# Substitutions in a helical minibinder against a PWI domain-containing protein

The target was a PWI domain-containing protein from Enterobacteriaceae, or possibly one domain of it: MKQTSAEEFIEIWNRQKKKEGDAIQQAAPSMIPNILGKAVVTLISQNQQLTTESLINYLEDQLQRTQGNLLESWNQTALQFLKDSASPK

The starting binder had 69 residues: MKSLLEEFLEYRESTMKELRSQLKKVKEASENYSSEIISALERQIDNIEKGFKKIADFLRKLYLEELNN

Predicted structure:
């Protein structure tokens, strides 16, 4: 009972963390328009030039600010999308 | 300890507040922005809010599946 209960709790907890990780990964492509849209609005509102470089710099800063939470994966996905789109080869 | 849904809803709230504040600043400096740019920013912010709603619905479905298991 006591050893079985502890093992079951650990397994349940690990499944919950895996499900959360999977949900974050599944949502990442759907968040790309929102993350890029926020970046564009922010740069324009700050009267900054809107270029691929300024977008990349903004997203790299956001990635640093969101390390360790759900936004890290989403920011990384949007950043990689932008870098892939900017690289002709 | 916060759930994934709670973290997302906090991010949504903070982001929308920031975006609306940015739009207000743009409108206050309207001589620097055309009315077309201001309207485009309003539409983009509305689209971002709709996008958040879709993702919130997705996360709620996963949370309900968790409760049923």
């Amino acid at each position: 009972m006591k050893q079985t209960s502890a093992e079951e709790f650990i397994e349940i907890w690990n499944r919950q963390k895996k499900k959360e990780g999977d949900a974050i990964q599944q949502a990442a492509p759907s968040m790309i328009p929102n993350i890029l849209g926020k970046a564009v609005v922010t740069l324009i509102s700050q009267n900054q030039q809107l270029t691929t470089e300024s977008l990349i710099n903004y997203l790299e800063d956001q990635l640093q600010r969101t390390q360790g939470n759900l936004l890290e994966s989403w920011n990384q996905t949007a950043l990689q999308f932008l870098k892939d789109s900017a690289s002709p080869k | 300890m916060k759930s994934l849904l709670e973290e997302f809803l906090e991010y949504r709230e903070s982001t929308m507040k920031e975006l609306r504040s940015q739009l207000k600043k743009v409108k206050e400096a309207s001589e620097n922005y055309s009315s077309e740019i201001i309207s485009a920013l309003e539409r983009q912010i509305d689209n971002i809010e709709k996008g958040f709603k879709k993702i919130a619905d997705f996360l709620r479905k996963l949370y309900l599946e968790e409760l049923n298991n």

The binder laid two helices across a mostly helical site. Its hydrophobic side chains gathered around target G37, V41 and I44, beside the more polar K38, T42 and S45. Farther along, it reached target A23, M31, L71 and W74.

Structures and outcomes here were all computed, with each verdict coming from scoring a predicted interface and none from an experiment. Each trial was compared with the parent sequence, the best design up to that point.

## Trial 1: F to N at position 52

Changing F to N at position 52 ranked far lower. In helix 2, F52 had only grazed target M31 and N34, yet the variant could not be placed reliably. Such light contact hardly explains the loss, so the ring may also have supported the binder's own packing.

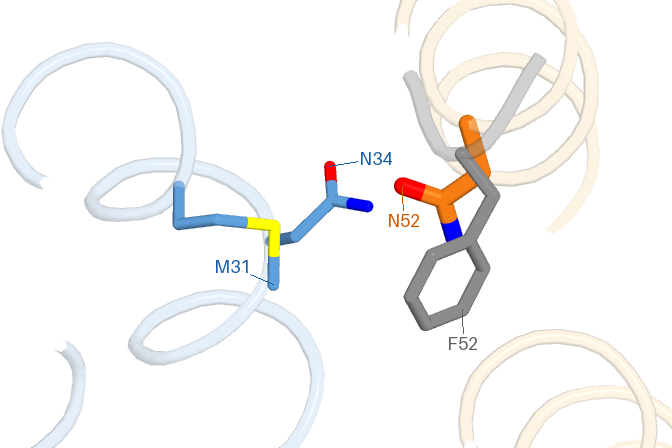
F (gray) to N (orange) at position 52, overlaid on the parent's pose, with target M31 and N34 in blue. These views use one predicted model apiece and draw its polar contacts as dashes; the text follows the consensus of the predictions, so the two can differ.

## Trial 2: E to V at position 18

Predicted affinity was much lower with E to V at position 18. From helix 1, E18 had formed a salt bridge with target K38, and the variant's placement was uncertain. Valine lacks the charge and sits poorly in helices, either of which could have mattered.

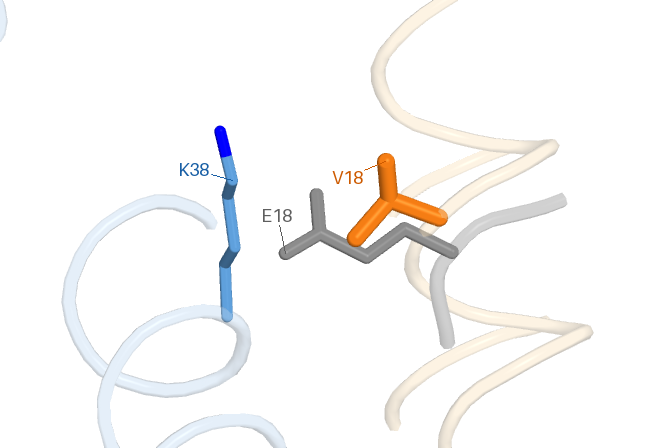
E to V at position 18, beside target K38.

## Trial 3: Q to K at position 22

The substitution of Q to K at position 22 ranked higher and was carried forward. This helix 1 residue lost its hydrogen bond to target T42 but still lay against T42 and S45. Far away, binder E66 gained contact with target K19. The local contacts offer no clear reason for the gain.

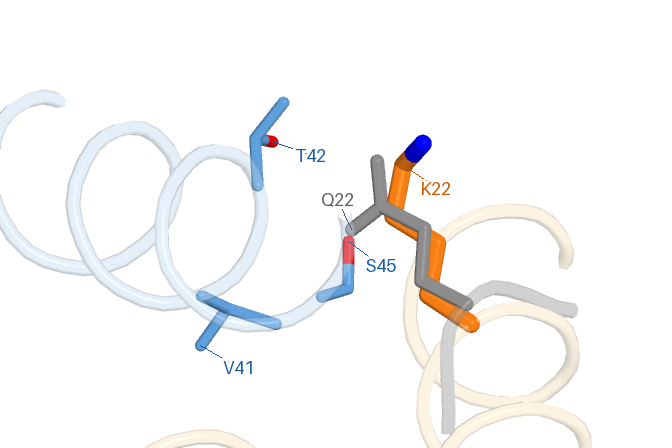
Q to K at position 22, with target V41, T42 and S45.

## Trial 4: L to I at position 19

With L to I at position 19, computed binding went down sharply. L19 had reached from helix 1 to target K38 and V41, whereas the variant had no dependable pose. Isoleucine is similarly hydrophobic but branches nearer the backbone, suggesting that shape mattered here.

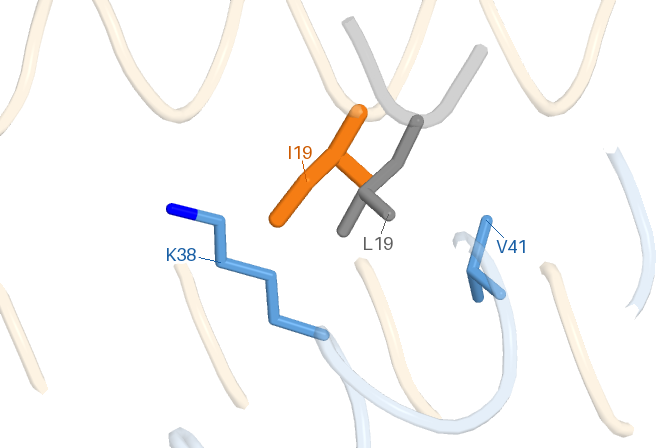
L to I at position 19, near target K38 and V41.

## Trial 5: Y to S at position 11

Going from Y to S at position 11 was far inferior by the score. The tyrosine, in helix 1, had rested on L71 in a target loop. Serine is probably too small and polar to cover that leucine, and no convincing complex emerged.

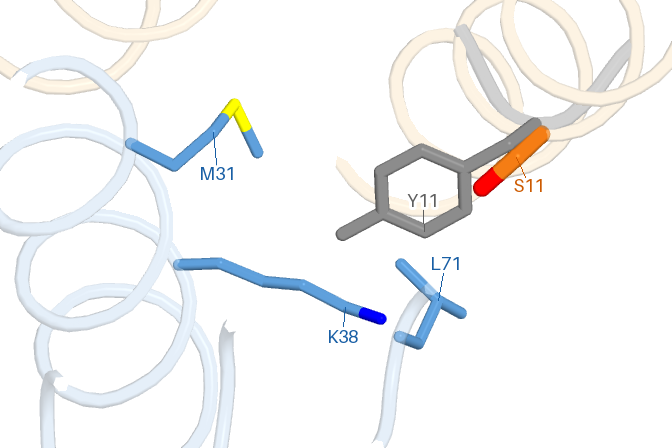
Y to S at position 11, overlaid on the parent's pose, with target M31, K38 and L71.

## Trial 6: L to R at position 41

The variant with L to R at position 41 ranked much lower. L41 in helix 2 had covered target V41 and I44, and with arginine the binding mode became uncertain. Burying a charge on this hydrophobic patch was the likely cost.

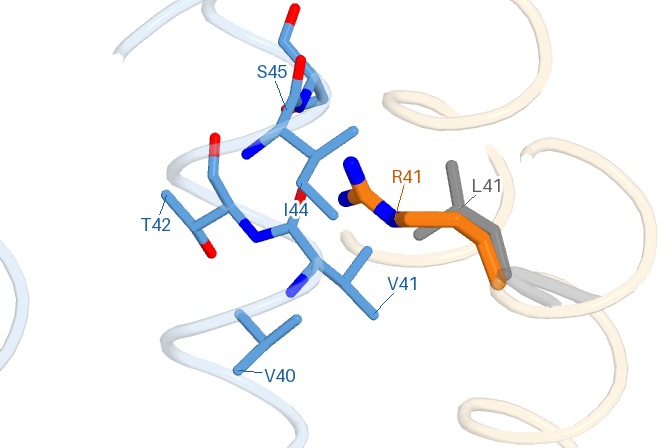
L to R at position 41, overlaid on the parent's pose, with target V40, V41, T42, I44 and S45.

## Trial 7: L to E at position 62

Changing L to E at position 62 left the ranking about level, and leucine stayed. Late in helix 2, L62 had touched target A23, while glutamate found no lasting partner. That small contact appeared dispensable.

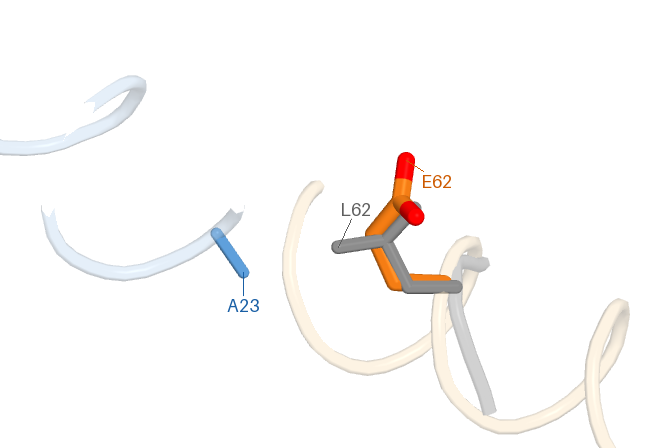
L to E at position 62, with target A23.

## Trial 8: K to E at position 22

Predicted affinity was far lower after K to E at position 22. Lysine had lain against target T42 and S45, but the glutamate variant could not be positioned with confidence. Since the similarly sized glutamine had been tolerated, negative charge was the likelier problem.

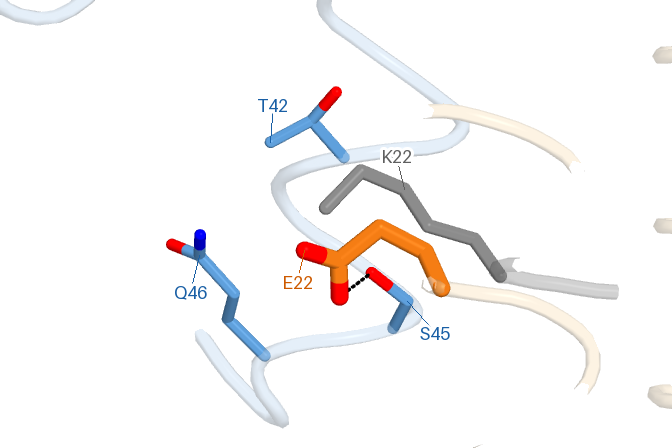
K to E at position 22, near target T42, S45 and Q46.

## Trial 9: G to L at position 51

Computed binding went down steeply with G to L at position 51. This helix 2 glycine had just brushed target N34, and the variant lacked a reliable pose. Glycine may have allowed a close approach that leucine obstructed.

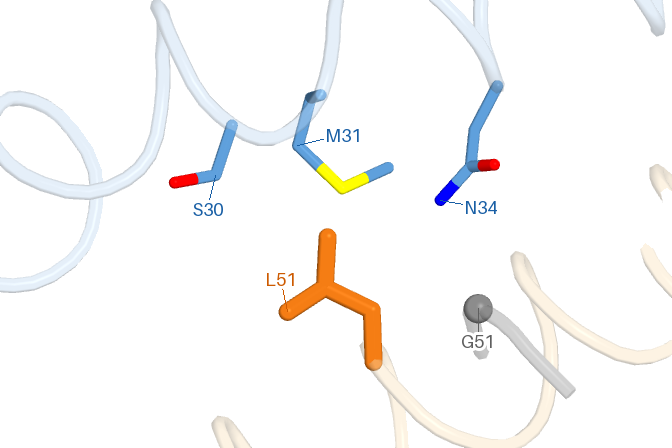
G to L at position 51, with target S30, M31 and N34.

## Trial 10: Q to I at position 44

The substitution of Q to I at position 44 was superior by the score and joined K22 in the parent sequence. Both side chains reached from helix 2 to target G37 and V41, but isoleucine plausibly suited that nonpolar surface better than an amide. The gain came even though binder E66 lost contact with target K19.

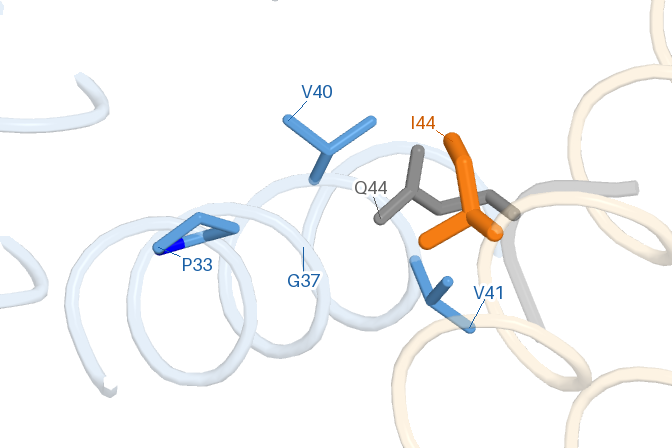
Q to I at binder position 44, with target P33, G37, V40 and V41.

## Trial 11: I to Y at position 44

Going from I to Y at position 44 ranked far lower. The fit against target G37 and V41 gave way to an uncertain arrangement. As both glutamine and isoleucine had been accommodated, the ring's bulk seems a better explanation than its polar hydroxyl.

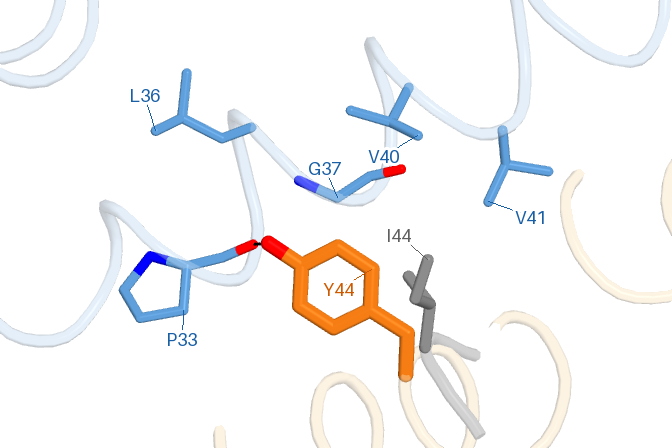
I to Y at binder position 44, with target P33, L36, G37, V40 and V41.

## Trial 12: I to V at position 55

With I to V at position 55, computed binding went up, and valine was kept. This helix 2 position contacted target M31 and W74 both before and after. Removing one carbon may have eased the fit against those large side chains, though the unchanged partners leave that open.

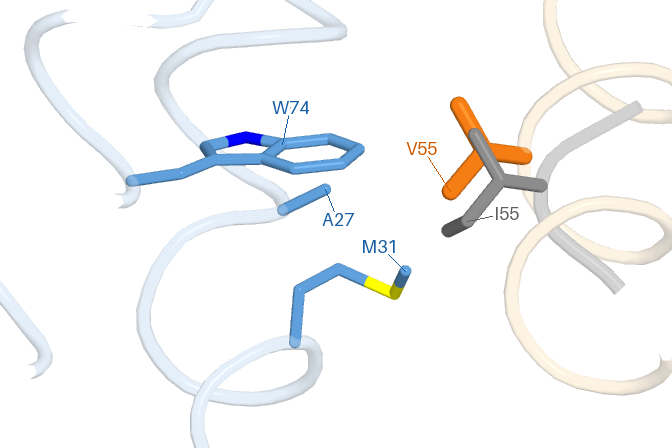
I to V at position 55, near target A27, M31 and W74.

## Trial 13: T to R at position 15

Changing T to R at position 15 was markedly inferior by the score. T15 in helix 1 had sat against target K38, and the variant had no trustworthy placement. Arginine probably brought crowding, charge repulsion or both to that lysine.

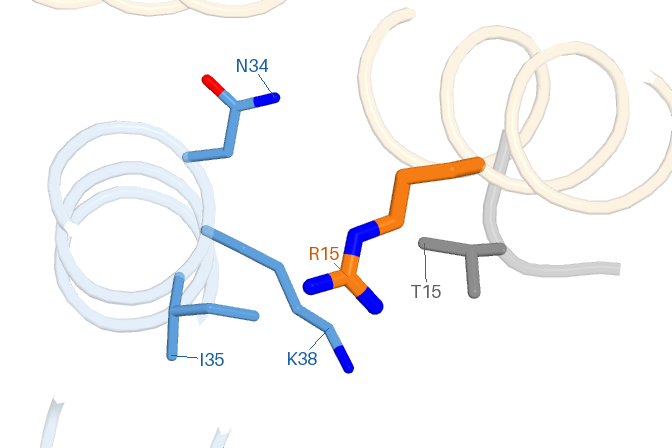
T to R at binder position 15, with target N34, I35 and K38.

## Trial 14: L to F at position 59

Predicted affinity hardly moved with L to F at position 59, so leucine remained. From helix 2, leucine had met target E20 and I24, whereas phenylalanine met A23, A27 and W74. Binder F8, E18 and F58 gained contacts while L4 and L5 lost some, apparently an even trade.

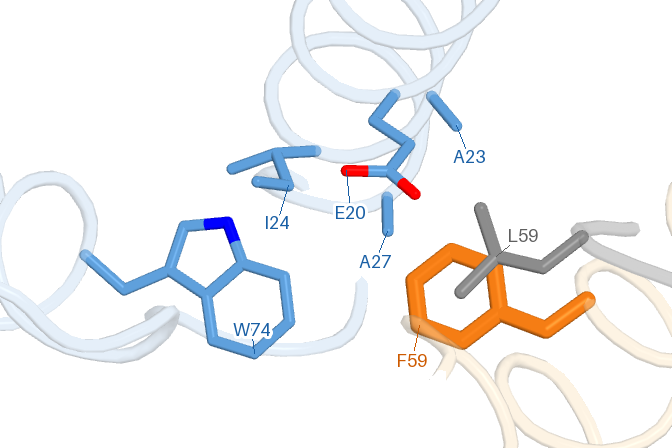
L to F at position 59, with target E20, A23, I24, A27 and W74.

## Trial 15: I to T at position 37

The variant with I to T at position 37 ranked about the same and was not kept. Either side chain, in helix 2, only skimmed target I44, which may explain the tolerance. Elsewhere, contacts near the binder's N terminus were lost and others appeared, including a hydrogen bond from binder Y33 to the backbone of target S45.

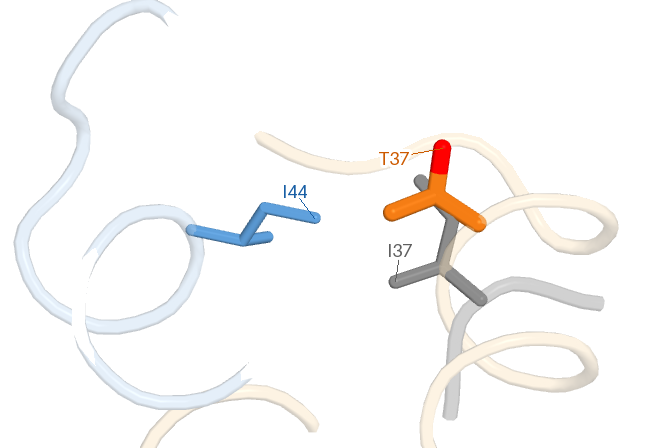
I to T at position 37, beside target I44.

## Trial 16: L to M at position 62

Computed binding was essentially unchanged by L to M at position 62, and the parent sequence stood. Leucine had by now been resting on target K19, while methionine touched A23, and several distant contacts shifted. Together with the glutamate result, this suggested a permissive position.

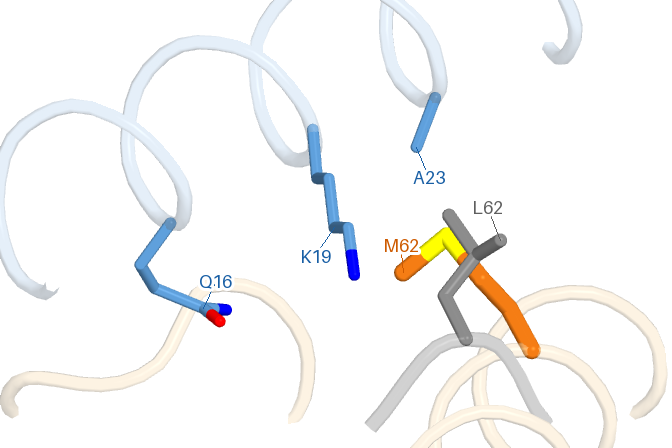
L to M at position 62, with target Q16, K19 and A23.

## The final design and what the target wants

The best design came from trial 12 and combined Q to K at position 22, Q to I at position 44 and I to V at position 55. It ranked far higher than the start, with a confidently predicted interface.

Its sequence was: MKSLLEEFLEYRESTMKELRSKLKKVKEASENYSSEIISALERIIDNIEKGFKKVADFLRKLYLEELNN

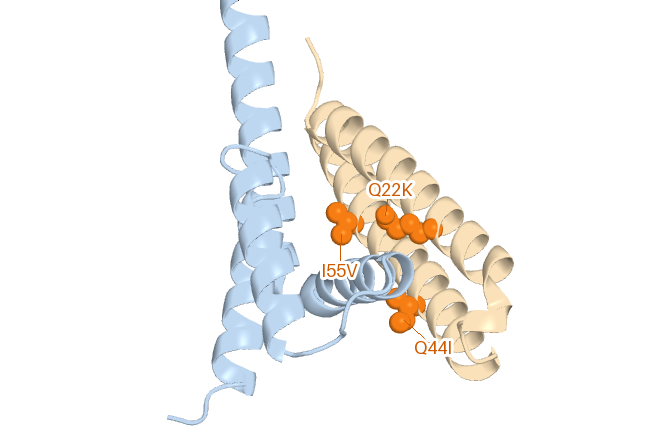
The final complex, with the target pale blue, the binder pale orange and the side chains that differ from the start as orange spheres.

The predictions favored a closely fitted hydrophobic surface over target G37, V41 and I44, with leucine at binder positions 19 and 41 and isoleucine at 44. They also favored binder Y11 against target L71, and binder F52 with the compact V55 against target M31 and W74. Position 51, near target N34, appeared to need a very small residue.

Along the polar flank, lysine was the best residue tried at binder position 22, and binder T15 and E18 were preferred near target K38. The E18 salt bridge was absent from the final model and returned in trials 14 to 16 without a net gain, so it may not be the whole reason glutamate was preferred. Binder positions 37, 59 and 62 tolerated the substitutions tried.

The predictions argued against positive charge at binder positions 15 and 41, negative charge at 22, branching near the backbone at 18 and 19, added bulk at 44 and 51, and small polar replacements for the rings at 11 and 52.